Ranking minibinder variants against a STAS domain-containing protein

The target is a STAS domain-containing protein from Rhodobacterales.

Target sequence: MTRHVPLHDRLDHRSAPALLEALRAGAGDDLVLDAADVRHLGALPLQILLSAAKTRAASGRSTRLVNASDACLEMLDLFGFTPDTLTRPETWT

Starting binder sequence: SDKYLEEQIEKLDKADDKDAPKYIKNILVYAAHPYSEPSLDLEEISKKLKKAFKKPKKYIENF

Predicted complex (target, then binder):
Amino acid sequence: MTRHVPLHDRLDHRSAPALLEALRAGAGDDLVLDAADVRHLGALPLQILLSAAKTRAASGRSTRLVNASDACLEMLDLFGFTPDTLTRPETWT
Amino acid sequence: SDKYLEEQIEKLDKADDKDAPKYIKNILVYAAHPYSEPSLDLEEISKKLKKAFKKPKKYIENF
């Protein structure tokens, strides 16, 4: 089973609680994060995405980030990530 | 432990833009934990990240 989660256009500290609840609701499923609308990505939402990927990896589930715009890729790069490294905890250090 | 985190924050404070992403990633992955546990204090994490990333300015504004 795969859960598709559309990410909001502005991911910041105000949207972080809703993001966390959305990712917890499907914790037993593989995860596809749809970044098509993302125009802002803050460090706290990013921490939540890392935690989601780590949680799923611990139970043999996968996480993917899809449809990231060039702007979203640039924001990820500022934090040291690509879509692949963000969602693959085995690549962290 | 906290010593590793403090070292990465100090390195980030001194880093230029080329090296800053490496230390930012190290800080973020160090703090990552499964949220299957019942409590995740988003305000406390946000405060720690803001302190860690106060320099350079652009990373503070990305919260």

None of these binders has been made or tested; all structures and binding effects are computed predictions.

Problem: Is the binder's V29F variant predicted to bind more strongly than the start?

Solution: No, it appears to bind far more weakly. V29, in the binder's second helix, rests against target F81 and W92. With phenylalanine there, no reliable complex emerges, perhaps because the ring is too bulky. The start remains the baseline, the best design so far, on which each round builds.

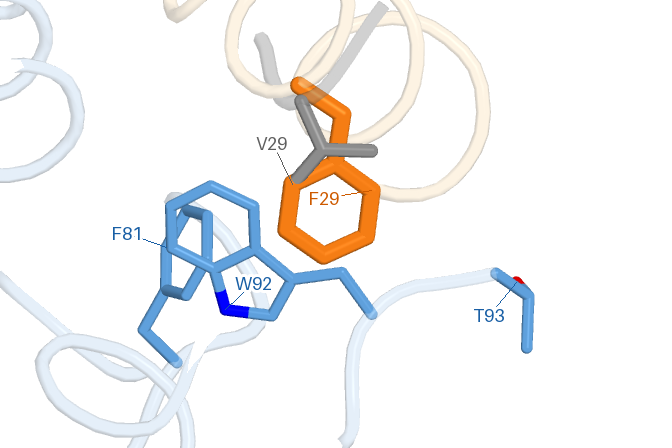
V29F, with the old side chain gray, the new one orange, and target F81, W92 and T93 blue. Dashes in these pictures mark polar contacts in a single prediction; the discussion ignores those that don't recur across predictions.

Problem: Which direction does predicted binding move with P21H+K25I+Y59V?

Solution: Sharply downward. Binder P21 and Y59 lie against target L78, while binder K25 contacts target G80, F81 and W92 and shares a backbone hydrogen bond with target F79. The variant cannot be placed with confidence, and no single swap can be blamed.

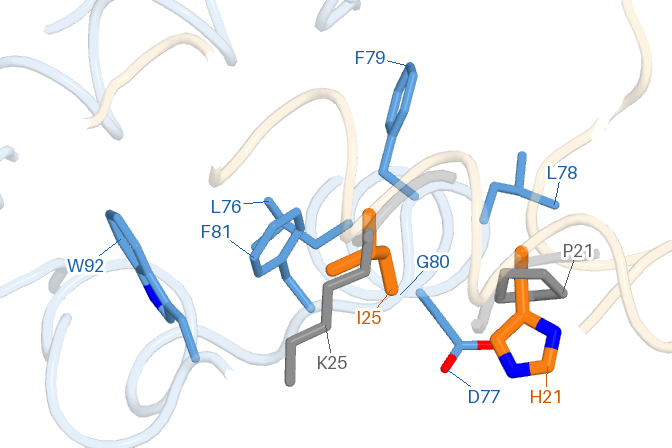
K25I and P21H, laid onto the baseline pose near target L78, F79, G80, F81 and W92.

Problem: Compared with the baseline, does K25W improve predicted binding?

Solution: No, it declines steeply. A rigid indole replaces the flexible lysine beside target G80, F81 and W92. Crowding is plausible, but the modelled complex is too uncertain to confirm it.

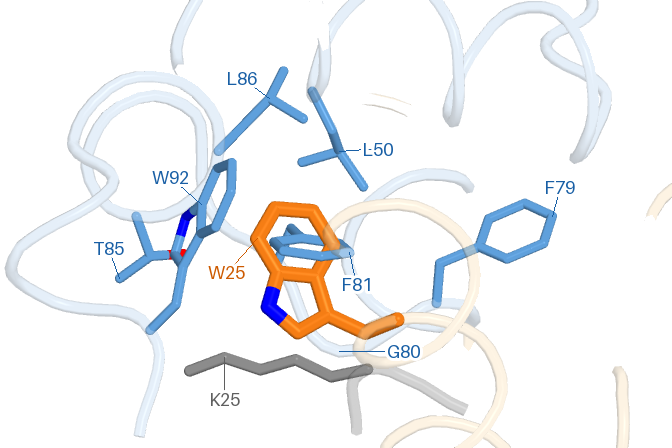
K25W, laid onto the baseline pose near target F79, G80, F81 and W92.

Problem: Does H33N leave the expected affinity intact?

Solution: No, it drops. Binder H33, in the loop after the second helix, has a backbone hydrogen bond to target S51. Asparagine could in principle keep that bond, but the variant has no dependable pose, so the cause stays open.

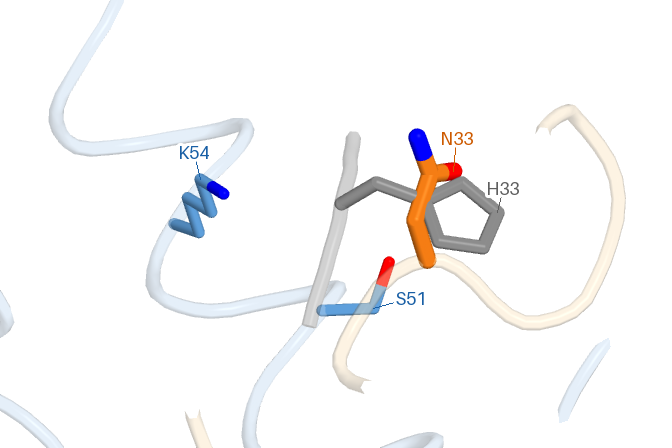
H33N beside target S51 and K54.

Problem: How should L28N rank against the baseline?

Solution: Above it in predicted binding. Binder L28, in the second helix, touches target L46 and F79 and has a backbone hydrogen bond to target Q47. Asparagine gives up the F79 packing, keeps the rest and adds a side-chain hydrogen bond to Q47, suggesting that this glutamine welcomes an amide partner. The binder's loop also shifts its contacts, with P38 gaining a backbone bond to target R24. L28N joins the baseline.

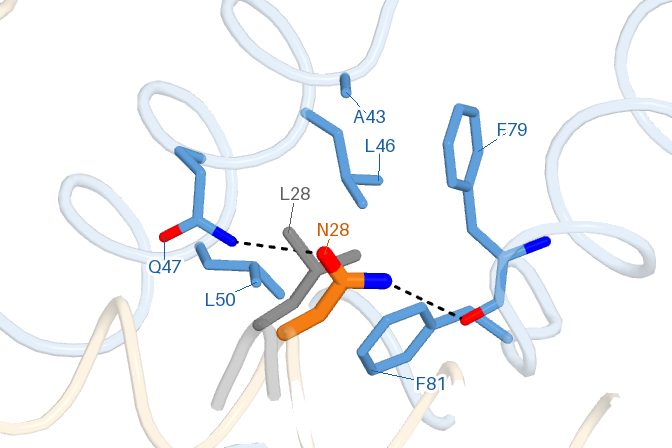
L28N among target L46, Q47, F79 and F81.

Problem: If V29I were made, would binding suffer?

Solution: Yes, it is predicted to suffer badly. Isoleucine still meets target F81 and W92, but binder K25 loses its contact with W92. The extra methyl group may disturb a snug fit, consistent with the phenylalanine result.

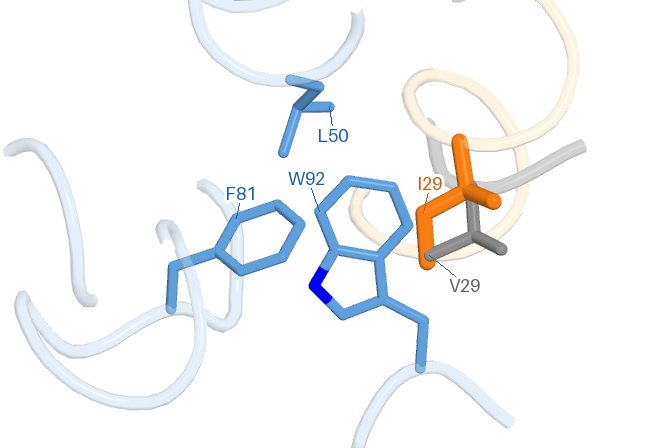
V29I beside target L50, F81 and W92.

Problem: Is E61R predicted to bind more strongly?

Solution: No, it appears much weaker. Binder E61, in the fourth helix, only grazes target H40, and the arginine variant finds no convincing placement. Charge reversal may matter, but so faint a contact does not explain the loss.

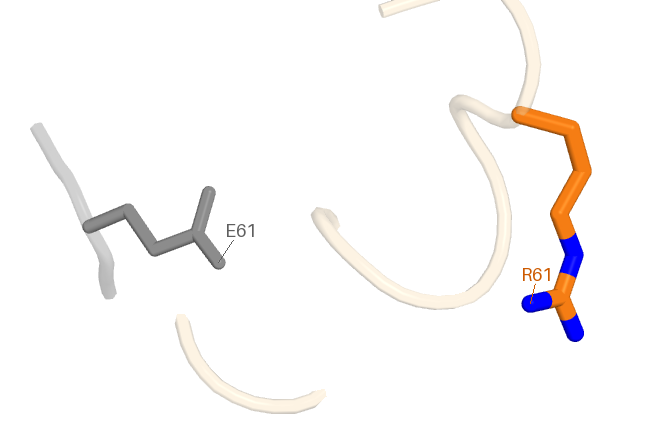
E61R, laid onto the baseline pose, with no target residue close enough to draw.

Problem: Which way does computed binding move with S36N?

Solution: Downward. The binder's loop serine brushes target S51 and T55, and asparagine brushes only T55. Farther away, target L44 trades binder L42 for L49, and binder N62 loses its backbone bond with target A43, so the cost may be indirect.

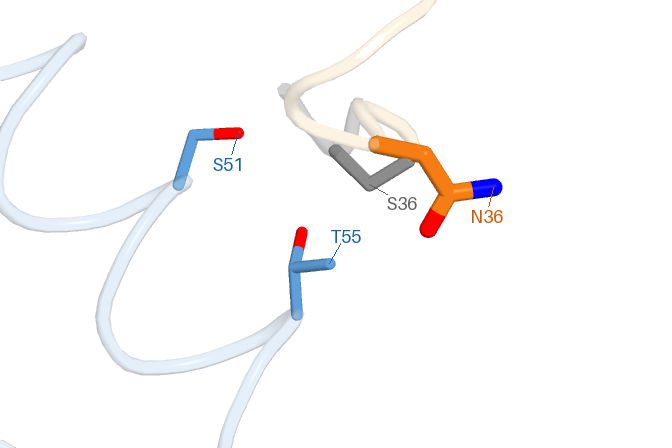
S36N beside target S51 and T55.

Problem: Can you tell me whether A32R improves on the baseline?

Solution: Predicted binding declines greatly. Binder A32, in the loop, nestles against target L50 and makes backbone hydrogen bonds to target Q47 and K54. The variant's position is unresolved; a long, positive side chain probably fits poorly so close to the target helix and its lysine.

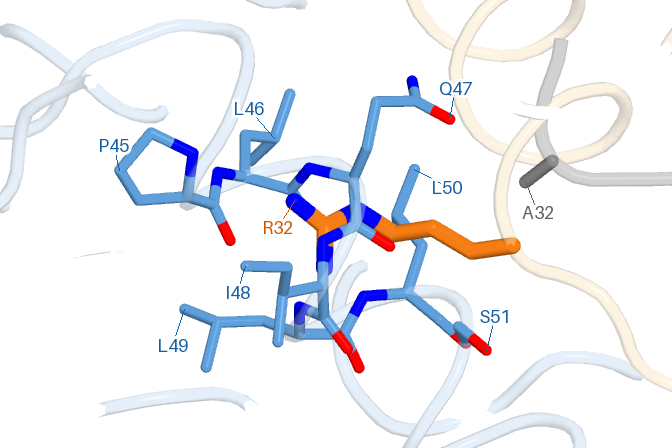
A32R, laid onto the baseline pose near target Q47, L50 and S51.

Problem: Does A31L+H33Q+Y35I leave affinity unchanged?

Solution: No, predicted affinity actually increases. Binder position 31 only skims target Q47 before and after, and position 33 moves its backbone bond from target K54 to S51. Binder Y35 offers a backbone bond to target K54, whereas I35 settles among target L20, L23, R24, S51, A52 and T55, with backbone bonds to R24 and T55. Covering this partly hydrophobic patch may help, though no swap is isolated here. All three enter the baseline.

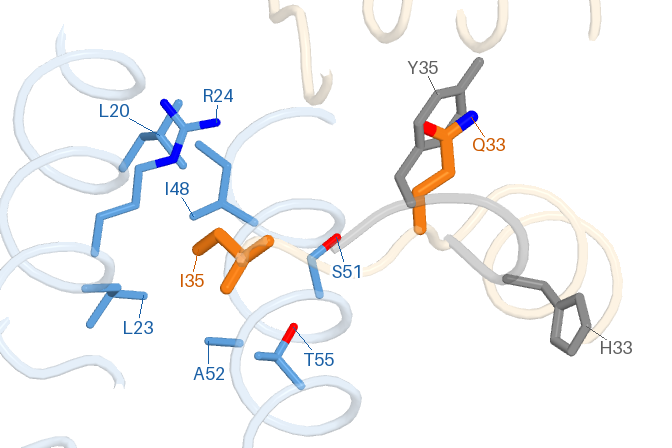
Y35I and H33Q near target L20, L23, R24, S51, A52 and T55, with the old binder laid onto the new pose.

Problem: Where should K25I rank against this baseline?

Solution: Above it, by prediction. Isoleucine keeps lysine's contact with target G80 but loses those with F81 and W92 and the backbone bond to F79. Meanwhile, binder K58 and Y59 gain packing against target L78, so the benefit may come from how the binder seats itself. K25I is carried forward. Its earlier appearance in a losing trio shows how little a group result says about one member.

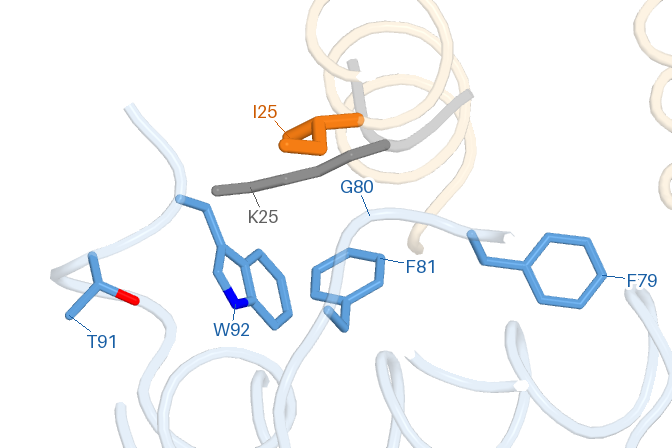
K25I beside target F79, G80, F81 and W92.

Problem: If I25V were made, would binding suffer?

Solution: No, it is expected to hold steady. Valine keeps target G80 and adds F81, while binder A32 loses its backbone bond to target Q47. Either compact, branched side chain seems acceptable, and the baseline keeps I25.

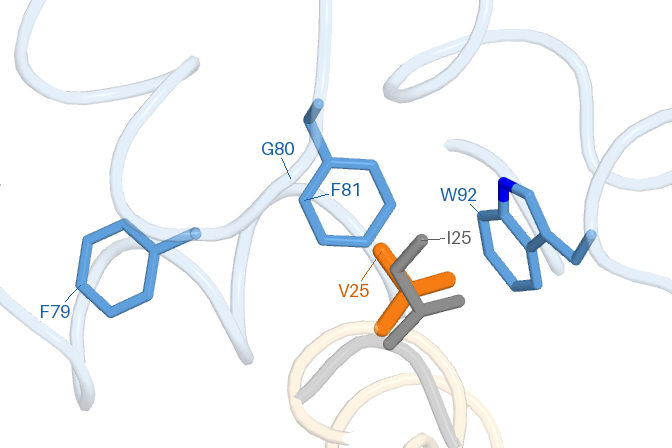
I25V beside target F79, G80, F81 and W92.

Problem: Is L42M predicted to bind more strongly?

Solution: No, it appears weaker. Binder L42, in the third helix, fits against target A16, P17, L20, L44 and I48. Methionine retains all but I48, suggesting that leucine's branched shape fills this hydrophobic patch better.

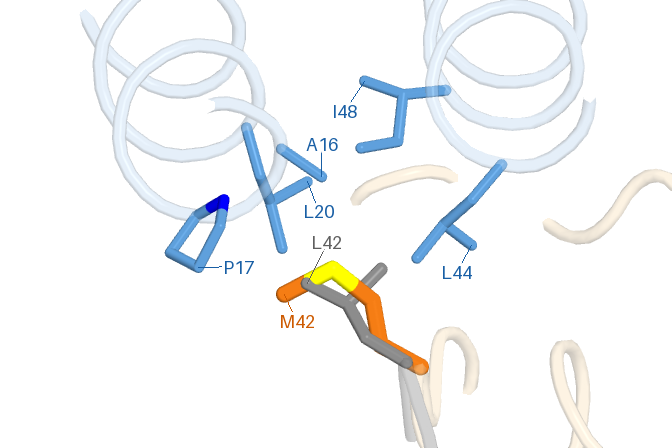
L42M among target A16, P17, L20, L44 and I48.

Problem: Which direction does modelled binding take with I35W+N62Y+F63Y?

Solution: Far downward. Binder W35 keeps isoleucine's packing partners but loses the backbone bond to target R24. At the binder's tail, Y62 gains packing with target A43 and F79 and a backbone bond to A43, while Y63 surrenders phenylalanine's packing with A43 and backbone bond to target H13. New contacts evidently guarantee nothing, and the swaps cannot be judged separately.

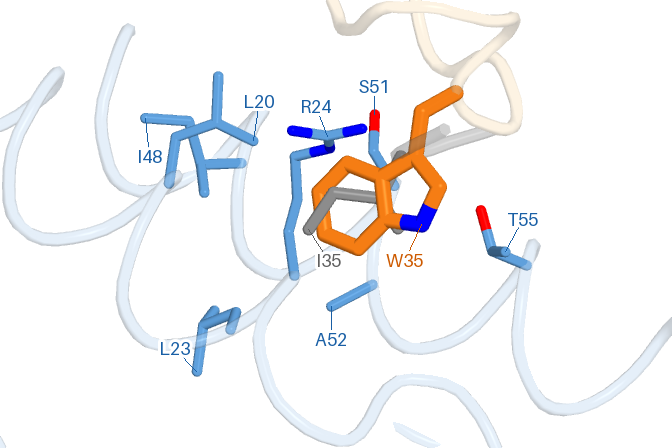
I35W among target L20, L23, R24, S51, A52 and T55.

Problem: Compared with the baseline, does V29N improve binding?

Solution: No, predicted binding declines. Asparagine keeps valine's contact with target W92 and adds hydrogen bonds to target K54. However, target Q47 loses its bonds to the binder's N28 side chain and A32 backbone, which may be worth more than the new ones.

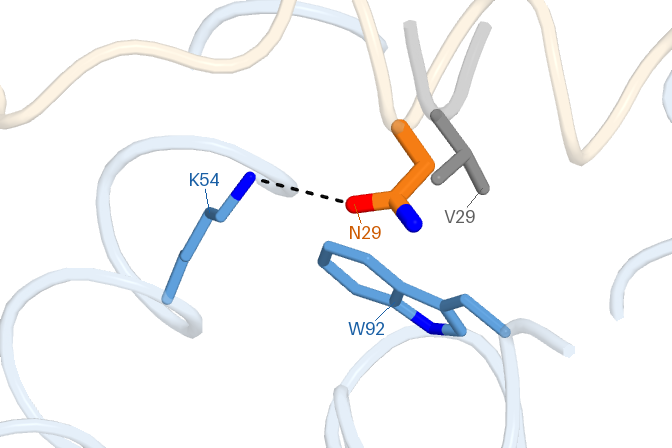
V29N beside target K54 and W92.

Problem: Does E43D+S46A+N62F leave affinity intact?

Solution: No, computed affinity drops sharply. Binder E43 has no lasting target contact, S46 only grazes target H13 and L44, and binder N62 brushes target H40, G42 and A43. The variant yields no trustworthy complex, and these light contacts do not explain why.

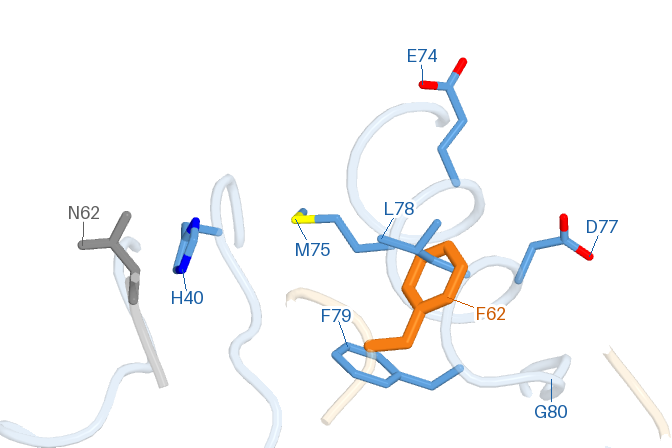
N62F, laid onto the baseline pose near target H40, L78 and F79.

Problem: How should I35Y rank against the baseline?

Solution: Below it in predicted binding. Tyrosine keeps most of isoleucine's contacts and adds hydrogen bonds to target L23, S51 and R56. Yet it stops packing against L23, and binder E37 loses its backbone bond to target R24. This single swap supports I35's own contribution, probably through a better nonpolar fit.

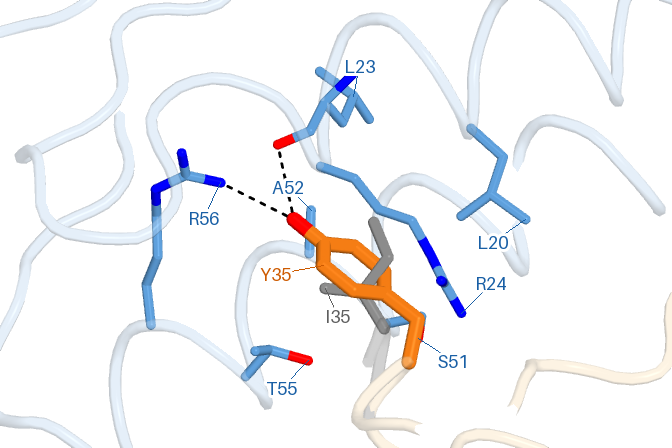
I35Y among target L20, L23, R24, S51, T55 and R56.

The best design overall carries K25I+L28N+A31L+H33Q+Y35I. It ranks far above the start in predicted binding, and its interface is modelled with confidence.

Final binder sequence: SDKYLEEQIEKLDKADDKDAPKYIININVYLAQPISEPSLDLEEISKKLKKAFKKPKKYIENF

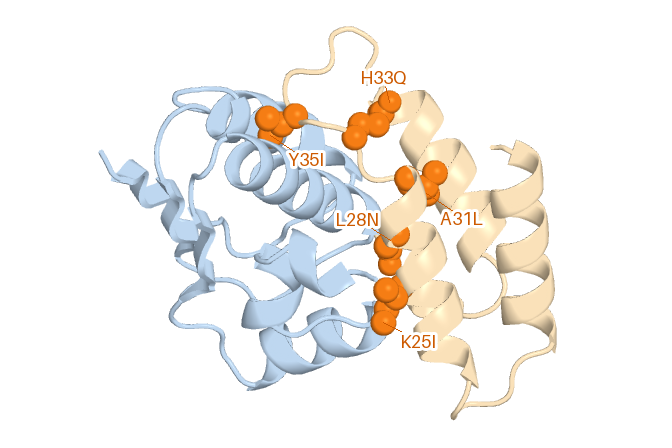
The final complex, with the target pale blue, the binder pale orange and the side chains that differ from the start as orange spheres.

What, then, does this target want? In the binder's second helix, the predictions favor isoleucine or valine at 25 beside target G80, asparagine at 28 to hydrogen-bond with target Q47, and valine at 29 against target W92. In the binder's loop, they favor a small alanine at 32, its backbone bonded to target Q47 and K54, and isoleucine at 35 against target L20, L23 and A52. Binder L31 and Q33 are retained without separate evidence of benefit.

At binder position 42, the predictions prefer leucine, which reaches target I48. Binder I45 and L49 extend the nonpolar surface over target L44, while binder I24, Y59 and F63 meet target F79, L78 and A43 respectively, though none of these is varied alone.

The predictions discourage tryptophan at binder position 25, larger or polar replacements at 29, arginine at 32 or 61, asparagine at 33 or 36, tyrosine at 35 and methionine at 42. Overall they favor compact, closely fitting side chains and preserved bonds to target Q47 over added bulk or extra hydrogen bonds that cost existing contacts.